A methionine on a helical face of the target, a DUF2018 family protein from Sulfurimonas, lay cradled by phenylalanine and leucine side chains from both helices of a 63-residue minibinder. All structures described here, and every gain, loss or tie in binding, came from computation rather than measurement.

Target sequence: MAKFEALLEDEDNIFGGTPKSKYWDFHNQVSKDLAEDEFDNIVEKIAVMEAILAESNGIENIDNMIRTYVLENSAEVEHMKKNVYMELASSLLERVND

Starting binder: SSEELLESLKKQVKRFKRPLKRLVKKIGPNDPLVKLAIDLVKALVKYYKEYEEELEEEEEEEQ

Here is the predicted structure of the unmutated complex.
């Protein structure tokens, strides 16, 4: 435990990829069953989010809303994607300990 | 907002702490899965520090 913060403060940083690339390295090392469960959880989240949005926006409008947001906010969306990759990685790590 | 996103990234680093410690105890610090998990955390820390610097530079240029 006490060494965790030291690992983060280690200045011997390796040239070492992005949240996306490191997520995929980790994802590819876990069992196939675990990776499939993670994807199913993502599908469930998307389905629920679409149902909630459709109640006030109409399901046919959601794709256009997303496309417009990405076009108008592309740099911010790239940061948002990196955060989501790390959320997924954290979830996988928790599941591996099960 | 950019500040909210940065704080979310810092929070994610803390979220790795307990599960990583448990994995190390379970399978040892030299297992490939542990090394990949540490690399994930290092990549996240590197990224949010770069993002934090980016935001600080934008503030200086606006002054």

That methionine was Met86. The binder's first helix ran along the target from His79 to Asn97 and also met Phe4, while its second helix covered the target's Lys22 and Phe26. Each trial mutated the template, the best binder so far.

The first trial, Leu44Met, replaced a second-helix leucine that rested on the target's Met86. The variant was predicted to bind on par with the template. The methionine kept that contact, suggesting that one flexible hydrophobic side chain could stand in for the other.

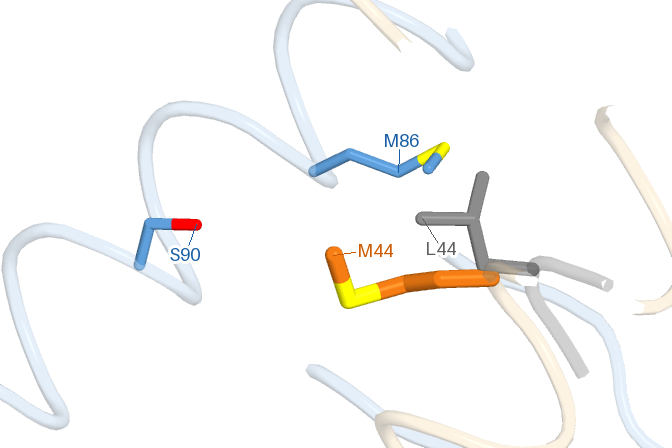
Leu44Met beside the target's Met86 and Ser90, with the old side chain gray, the new one orange and target residues blue. Each close-up shows one of several predicted models, with close polar atoms joined by dashes; some don't hold up in repeat predictions, and the text doesn't count them.

Lys49Asn and Tyr51Ala came together. The lysine had no steady partner, whereas the tyrosine lay against the target's His79. Computed binding went down, and the variant could not be placed reliably. Losing the aromatic contact was a plausible cause, but neither mutation was tested alone.

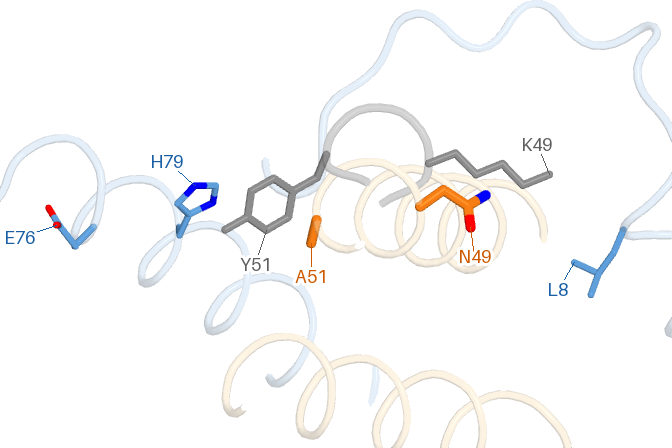
Lys49Asn and Tyr51Ala with the target's Leu8, Glu76 and His79.

Val45Ile and Lys49Phe altered a valine touching the target's Leu8 and the same unengaged lysine. This binder was expected to stick about as well as the template. Ile45 only grazed Leu8 and Phe49 found no lasting partner, so the added hydrophobic surface apparently went unused.

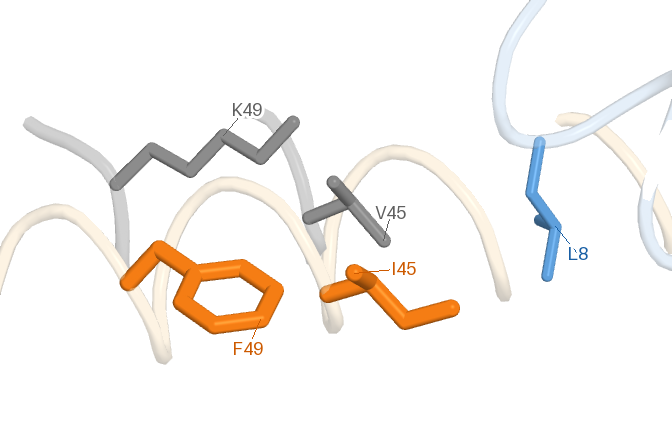
Val45Ile and Lys49Phe with the target's Leu8.

Leu9Arg put a charge in the first helix, where leucine had leaned on the target's Asn83. Weaker binding was predicted. No dependable pose emerged, though a charged group would presumably be costly to bury between the two proteins.

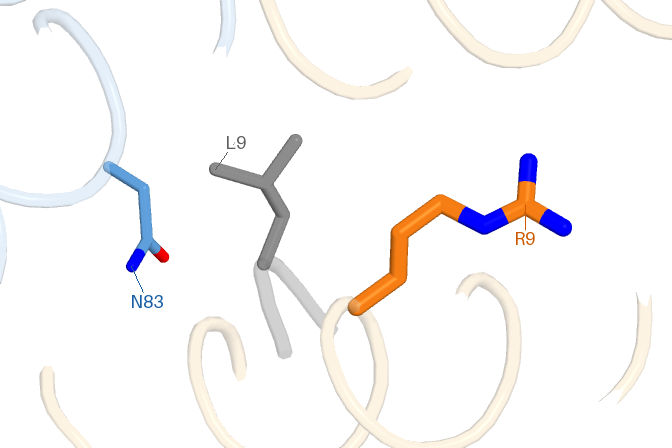
Leu9Arg, laid onto the earlier design's pose, with the target's Asn83.

Leu9Met and Leu44Ala changed the leucines that met the target's Asn83 and Met86, respectively. Modelled binding went up, and the double mutant became the template. Met9 spanned the target's His79, Asn83 and Met86, with a backbone hydrogen bond involving Asn83, while Ala44 still touched Met86. The longer side chain may have used room freed by the shorter one, but this trial could not divide the credit.

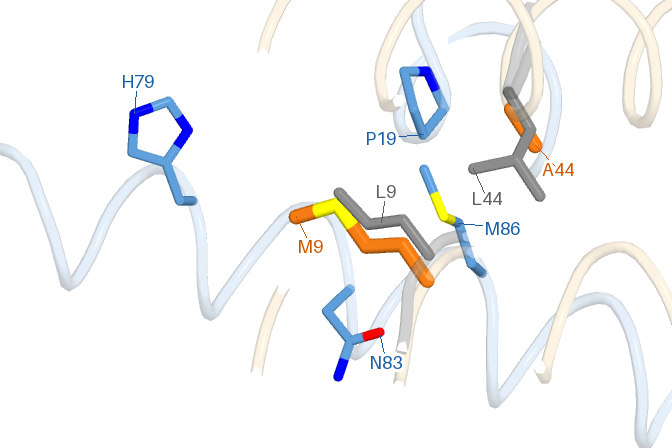
Leu9Met and Leu44Ala with the target's Pro19, His79, Asn83 and Met86.

Arg15Ser removed a first-helix arginine that touched the target's Ser90 and formed a salt bridge with Glu94. The binder was predicted to hold about as well as before. The new serine hydrogen-bonded to Ser90, which may have offset the loss, or the bridge may have been worth little, as is common where water competes.

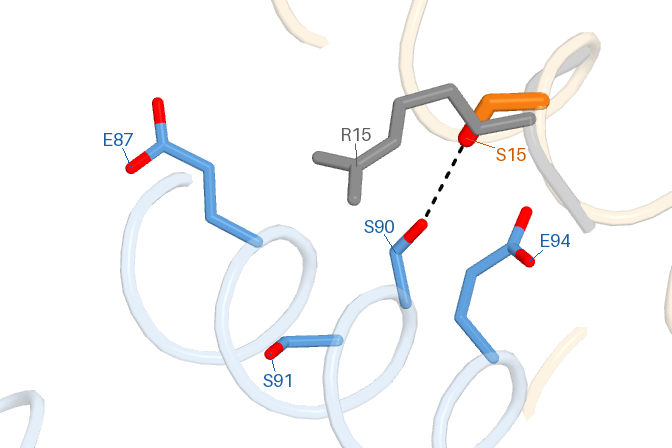
Arg15Ser with the target's Glu87, Ser90, Ser91 and Glu94.

Lys46Arg exchanged a second-helix lysine that just brushed the target's Phe15. The variant was expected to match the template. Arginine made only glancing contact with the target's Ile14 and Phe15, and keeping the charge at so peripheral a position probably changed little.

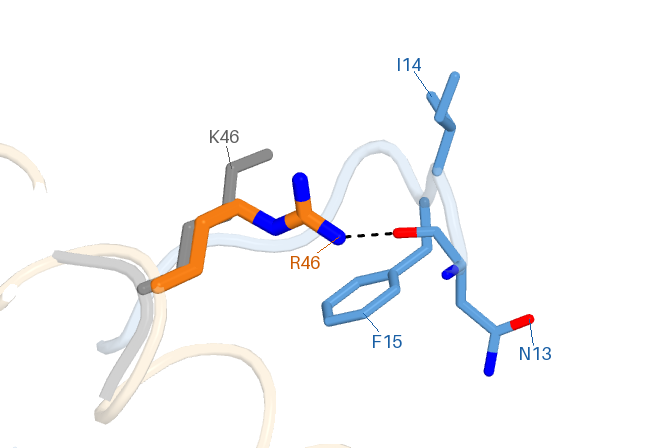
Lys46Arg with the target's Asn13, Ile14 and Phe15.

Ala43Gly deleted a methyl group nestled against the target's Phe15, Thr18 and Lys22. Predicted binding fell. Glycine kept only a faint contact with Lys22, and the binder's Tyr47 lost its packing against the target's His79. The methyl probably filled a small hollow, and glycine also tends to loosen a helix.

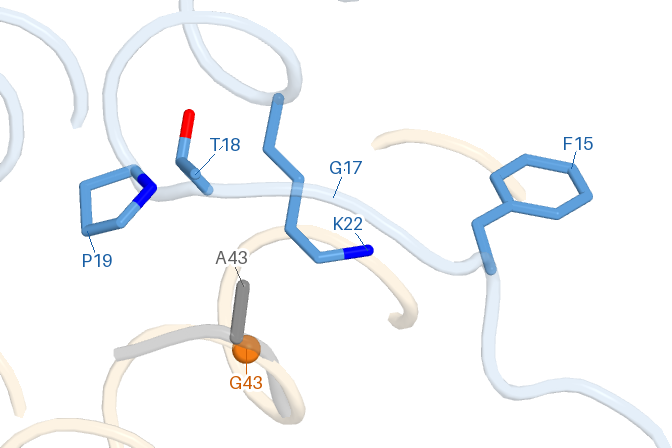
Ala43Gly with the target's Phe15, Gly17, Thr18, Pro19 and Lys22.

Asp39Glu lengthened a second-helix acid that touched the target's Phe15, formed a salt bridge with Lys22 and sat near the like-charged Glu11. The binder was modelled as sticking equally well. Glutamate kept the bridge but left Phe15 and approached the target's Asp25, apparently trading one repulsion for another.

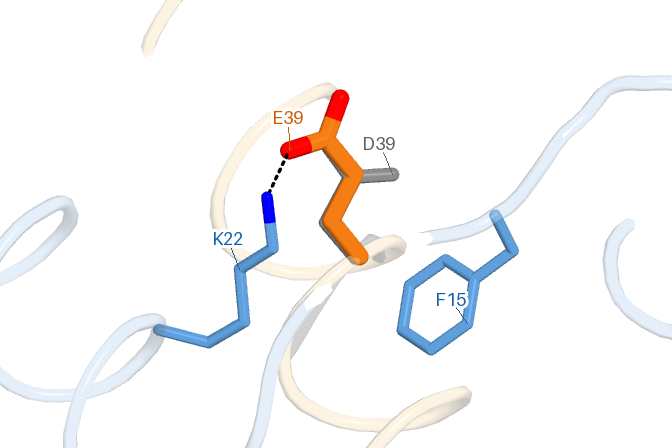
Asp39Glu with the target's Phe15 and Lys22.

Leu20Ala shortened a first-helix leucine that lay against the target's Phe4. The variant was predicted to bind more weakly. Alanine still reached the ring, but contacts shifted elsewhere, and the binder's Ala37 parted from the target's Phe26. The smaller side chain likely left a space that the interface could close only at a cost.

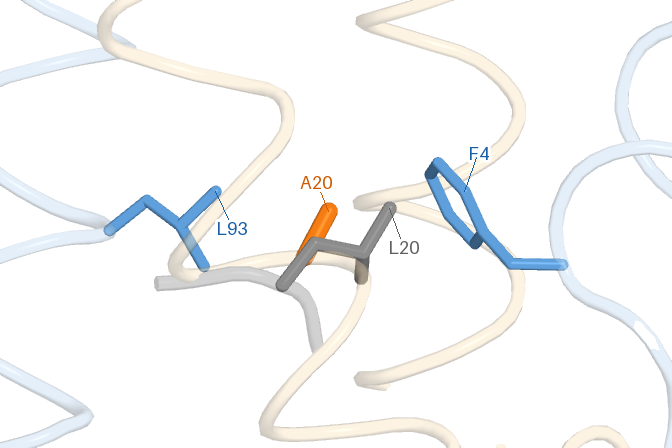
Leu20Ala with the target's Phe4 and Leu93.

Gln12His replaced a first-helix glutamine that touched the target's Met86 and Glu87 and shared a backbone hydrogen bond with Ser90. Computed binding rose, and the mutation was carried forward. Histidine kept the Met86 and Glu87 contacts without the hydrogen bond. Its flat ring may have fitted more snugly, but the contacts alone did not explain the gain.

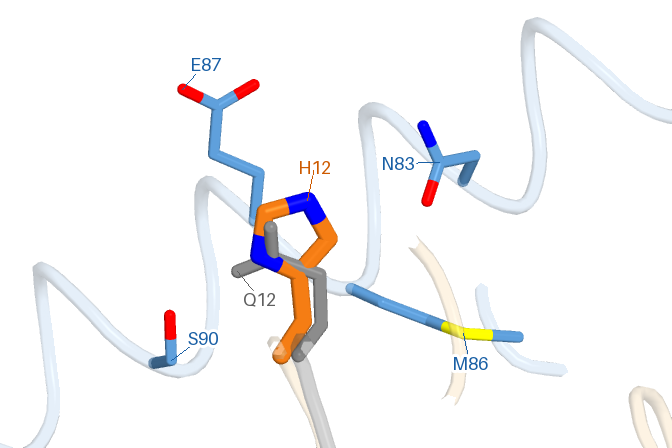
Gln12His with the target's Asn83, Met86, Glu87 and Ser90.

Leu20Gln put a polar side chain of similar size where leucine met the target's Phe4. The binder was expected to stick less well than the template. Glutamine left the ring and only skimmed the target's Leu93, and the binder's Lys17 lost Phe4 too. An amide was presumably a poor partner for this hydrophobic patch.

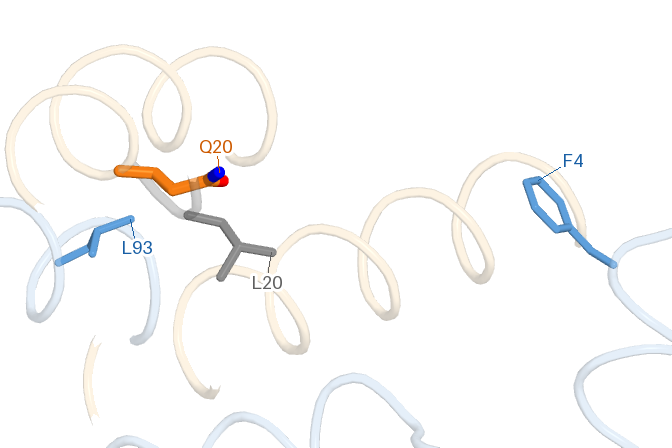
Leu20Gln with the target's Phe4 and Leu93.

Met9Leu restored the original residue where methionine spanned the target's His79, Asn83 and Met86. Weaker binding was predicted. Leucine retained Asn83 and Met86 but lost His79 and the backbone hydrogen bond. Because the binder's Ala44 stayed in place, this trial showed that methionine itself mattered in this template, probably through its longer, unbranched reach.

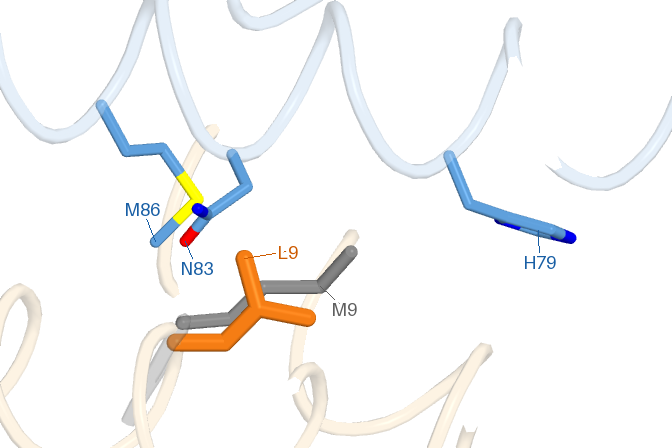
Met9Leu with the target's His79, Asn83 and Met86.

Arg22Phe changed a first-helix arginine that lay alongside the target's Asn97. Modelled binding stayed flat. Phenylalanine made the same contact, suggesting that this edge of the site had little preference between a charge and a ring.

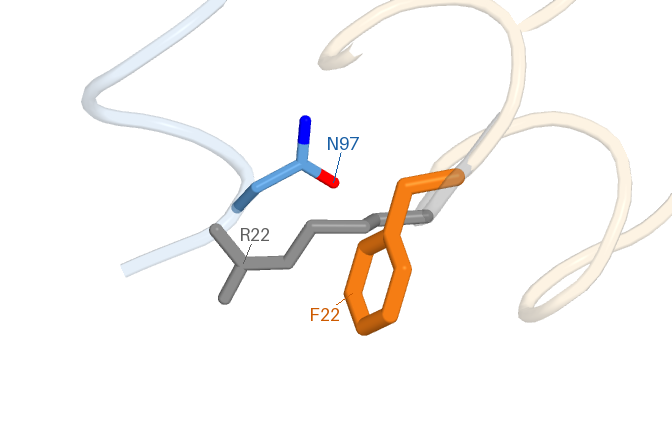
Arg22Phe with the target's Asn97.

Leu36Met and Val45Ile were combined in the second helix, where the leucine covered the target's Asp25, Phe26 and Gln29 and the valine now hardly reached Leu8. The binder was predicted to stick as well as the template. Each new residue reproduced its predecessor's contacts, as might be expected of conservative hydrophobic exchanges.

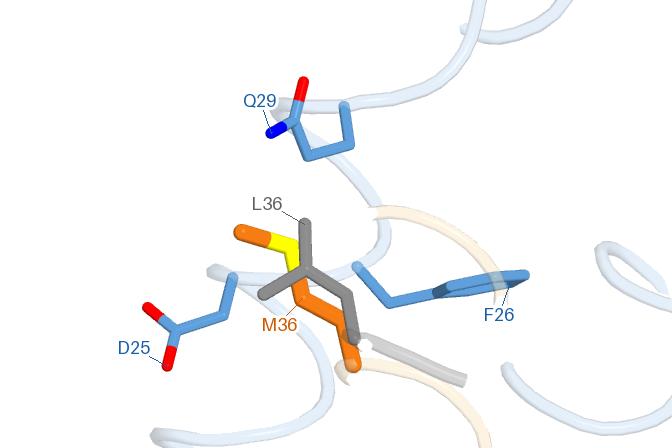
Leu36Met with the target's Asp25, Phe26 and Gln29.

Val13Pro and Arg15Met altered a valine that brushed the target's Phe4 and Met86, and the arginine that bonded to Ser90 and Glu94. The variant was expected to bind on par with the template. Pro13 grazed Phe4, and Met15 made only light contact with Ser90 and Glu94. The salt bridge again appeared dispensable, though the contacts did not explain why a helix-straining proline was tolerated.

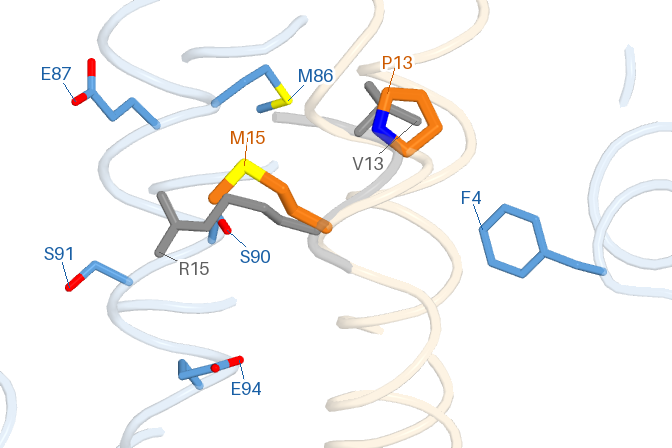
Val13Pro and Arg15Met with the target's Phe4, Met86, Glu87, Ser90, Ser91 and Glu94.

Pro19Leu replaced a first-helix proline that rested on the target's Leu93 and Glu94, with a backbone hydrogen bond involving Asn97. Predicted binding went up, and this variant became the template. Leucine kept those contacts and added the target's Ser90, while the binder's Val24 settled against the target's Phe4 and Leu7. A larger hydrophobic surface and a more regular helix could both have helped.

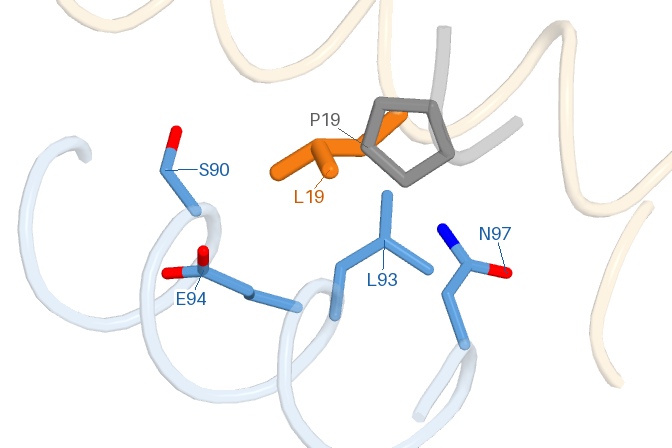
Pro19Leu with the target's Ser90, Leu93, Glu94 and Asn97.

Leu20Trp enlarged the leucine facing the target's Phe4. The binder was modelled as sticking far worse than the template. Tryptophan touched both Phe4 and Leu7, but the binder's Phe16 lost the target's Leu93, and its Lys21 lost Phe4. The bulky ring probably displaced its neighbours. With alanine and glutamine also disfavoured, the position seemed to need both leucine's size and its hydrophobicity.

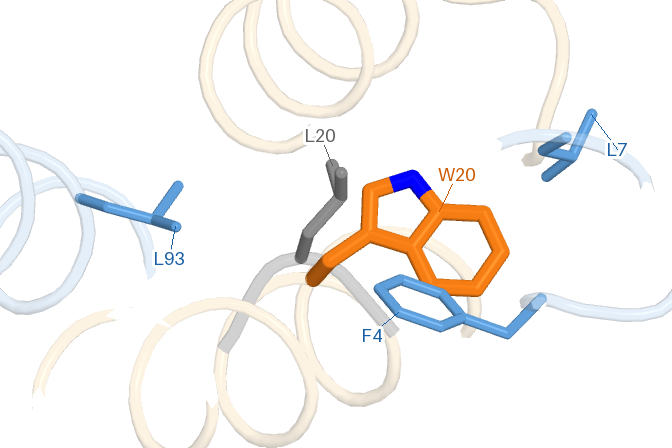
Leu20Trp with the target's Phe4, Leu7 and Leu93.

Leu33Glu and Leu36Trp changed second-helix leucines that both covered the target's Phe26 and Gln29, with Leu36 also reaching Asp25. Much weaker binding was predicted. Glu33 only skimmed the target's Phe26 and Val96. Trp36 kept Phe26 and hydrogen-bonded to Gln29, but the binder's Ala37 lost Phe26. A charge beside the aromatic ring, excess bulk, or both could have been responsible.

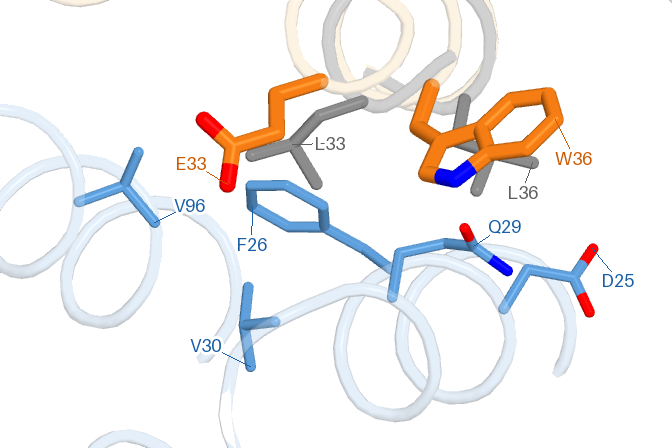
Leu33Glu and Leu36Trp with the target's Asp25, Phe26, Gln29, Val30 and Val96.

The best design carried Leu9Met, Gln12His, Pro19Leu and Leu44Ala. It was predicted to bind far better than the starting binder, with a confidently modelled interface.

Final binder: SSEELLESMKKHVKRFKRLLKRLVKKIGPNDPLVKLAIDLVKAAVKYYKEYEEELEEEEEEEQ

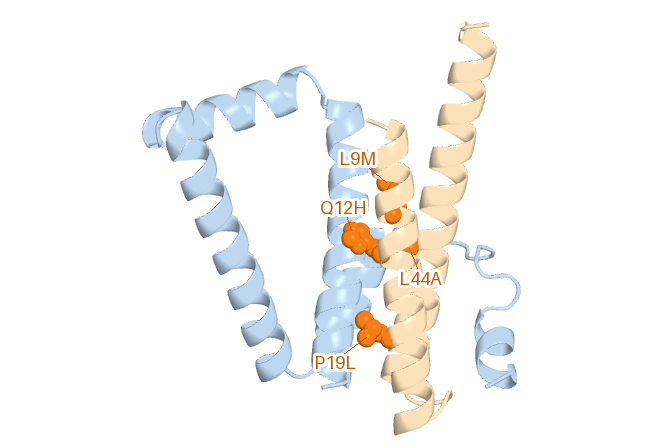
The final complex, with the target pale blue, the binder pale orange and side chains that differ from the start as orange spheres.

For this target, the predictions favoured close-fitting, mostly hydrophobic side chains. On the binder's first helix, these were methionine at 9 across the target's His79, Asn83 and Met86, histidine at 12 over Met86 and Glu87, leucine at 19 along Ser90 to Glu94, and leucine at 20 against Phe4. On the second helix, they favoured alanine over glycine at 43 and accepted it at 44 alongside Met9. Paired mutations suggested keeping the binder's Tyr51 against the target's His79, and medium-sized hydrophobic residues at 33 and 36 over Phe26. The binder's Phe16, Leu40 and Tyr47 also made broad contacts but were never varied, while positions 15, 22, 39, 45 and 46 tolerated the substitutions tried. The predictions argued against arginine at 9, a small, polar or oversized residue at 20, and charge combined with bulk over the target's Phe26.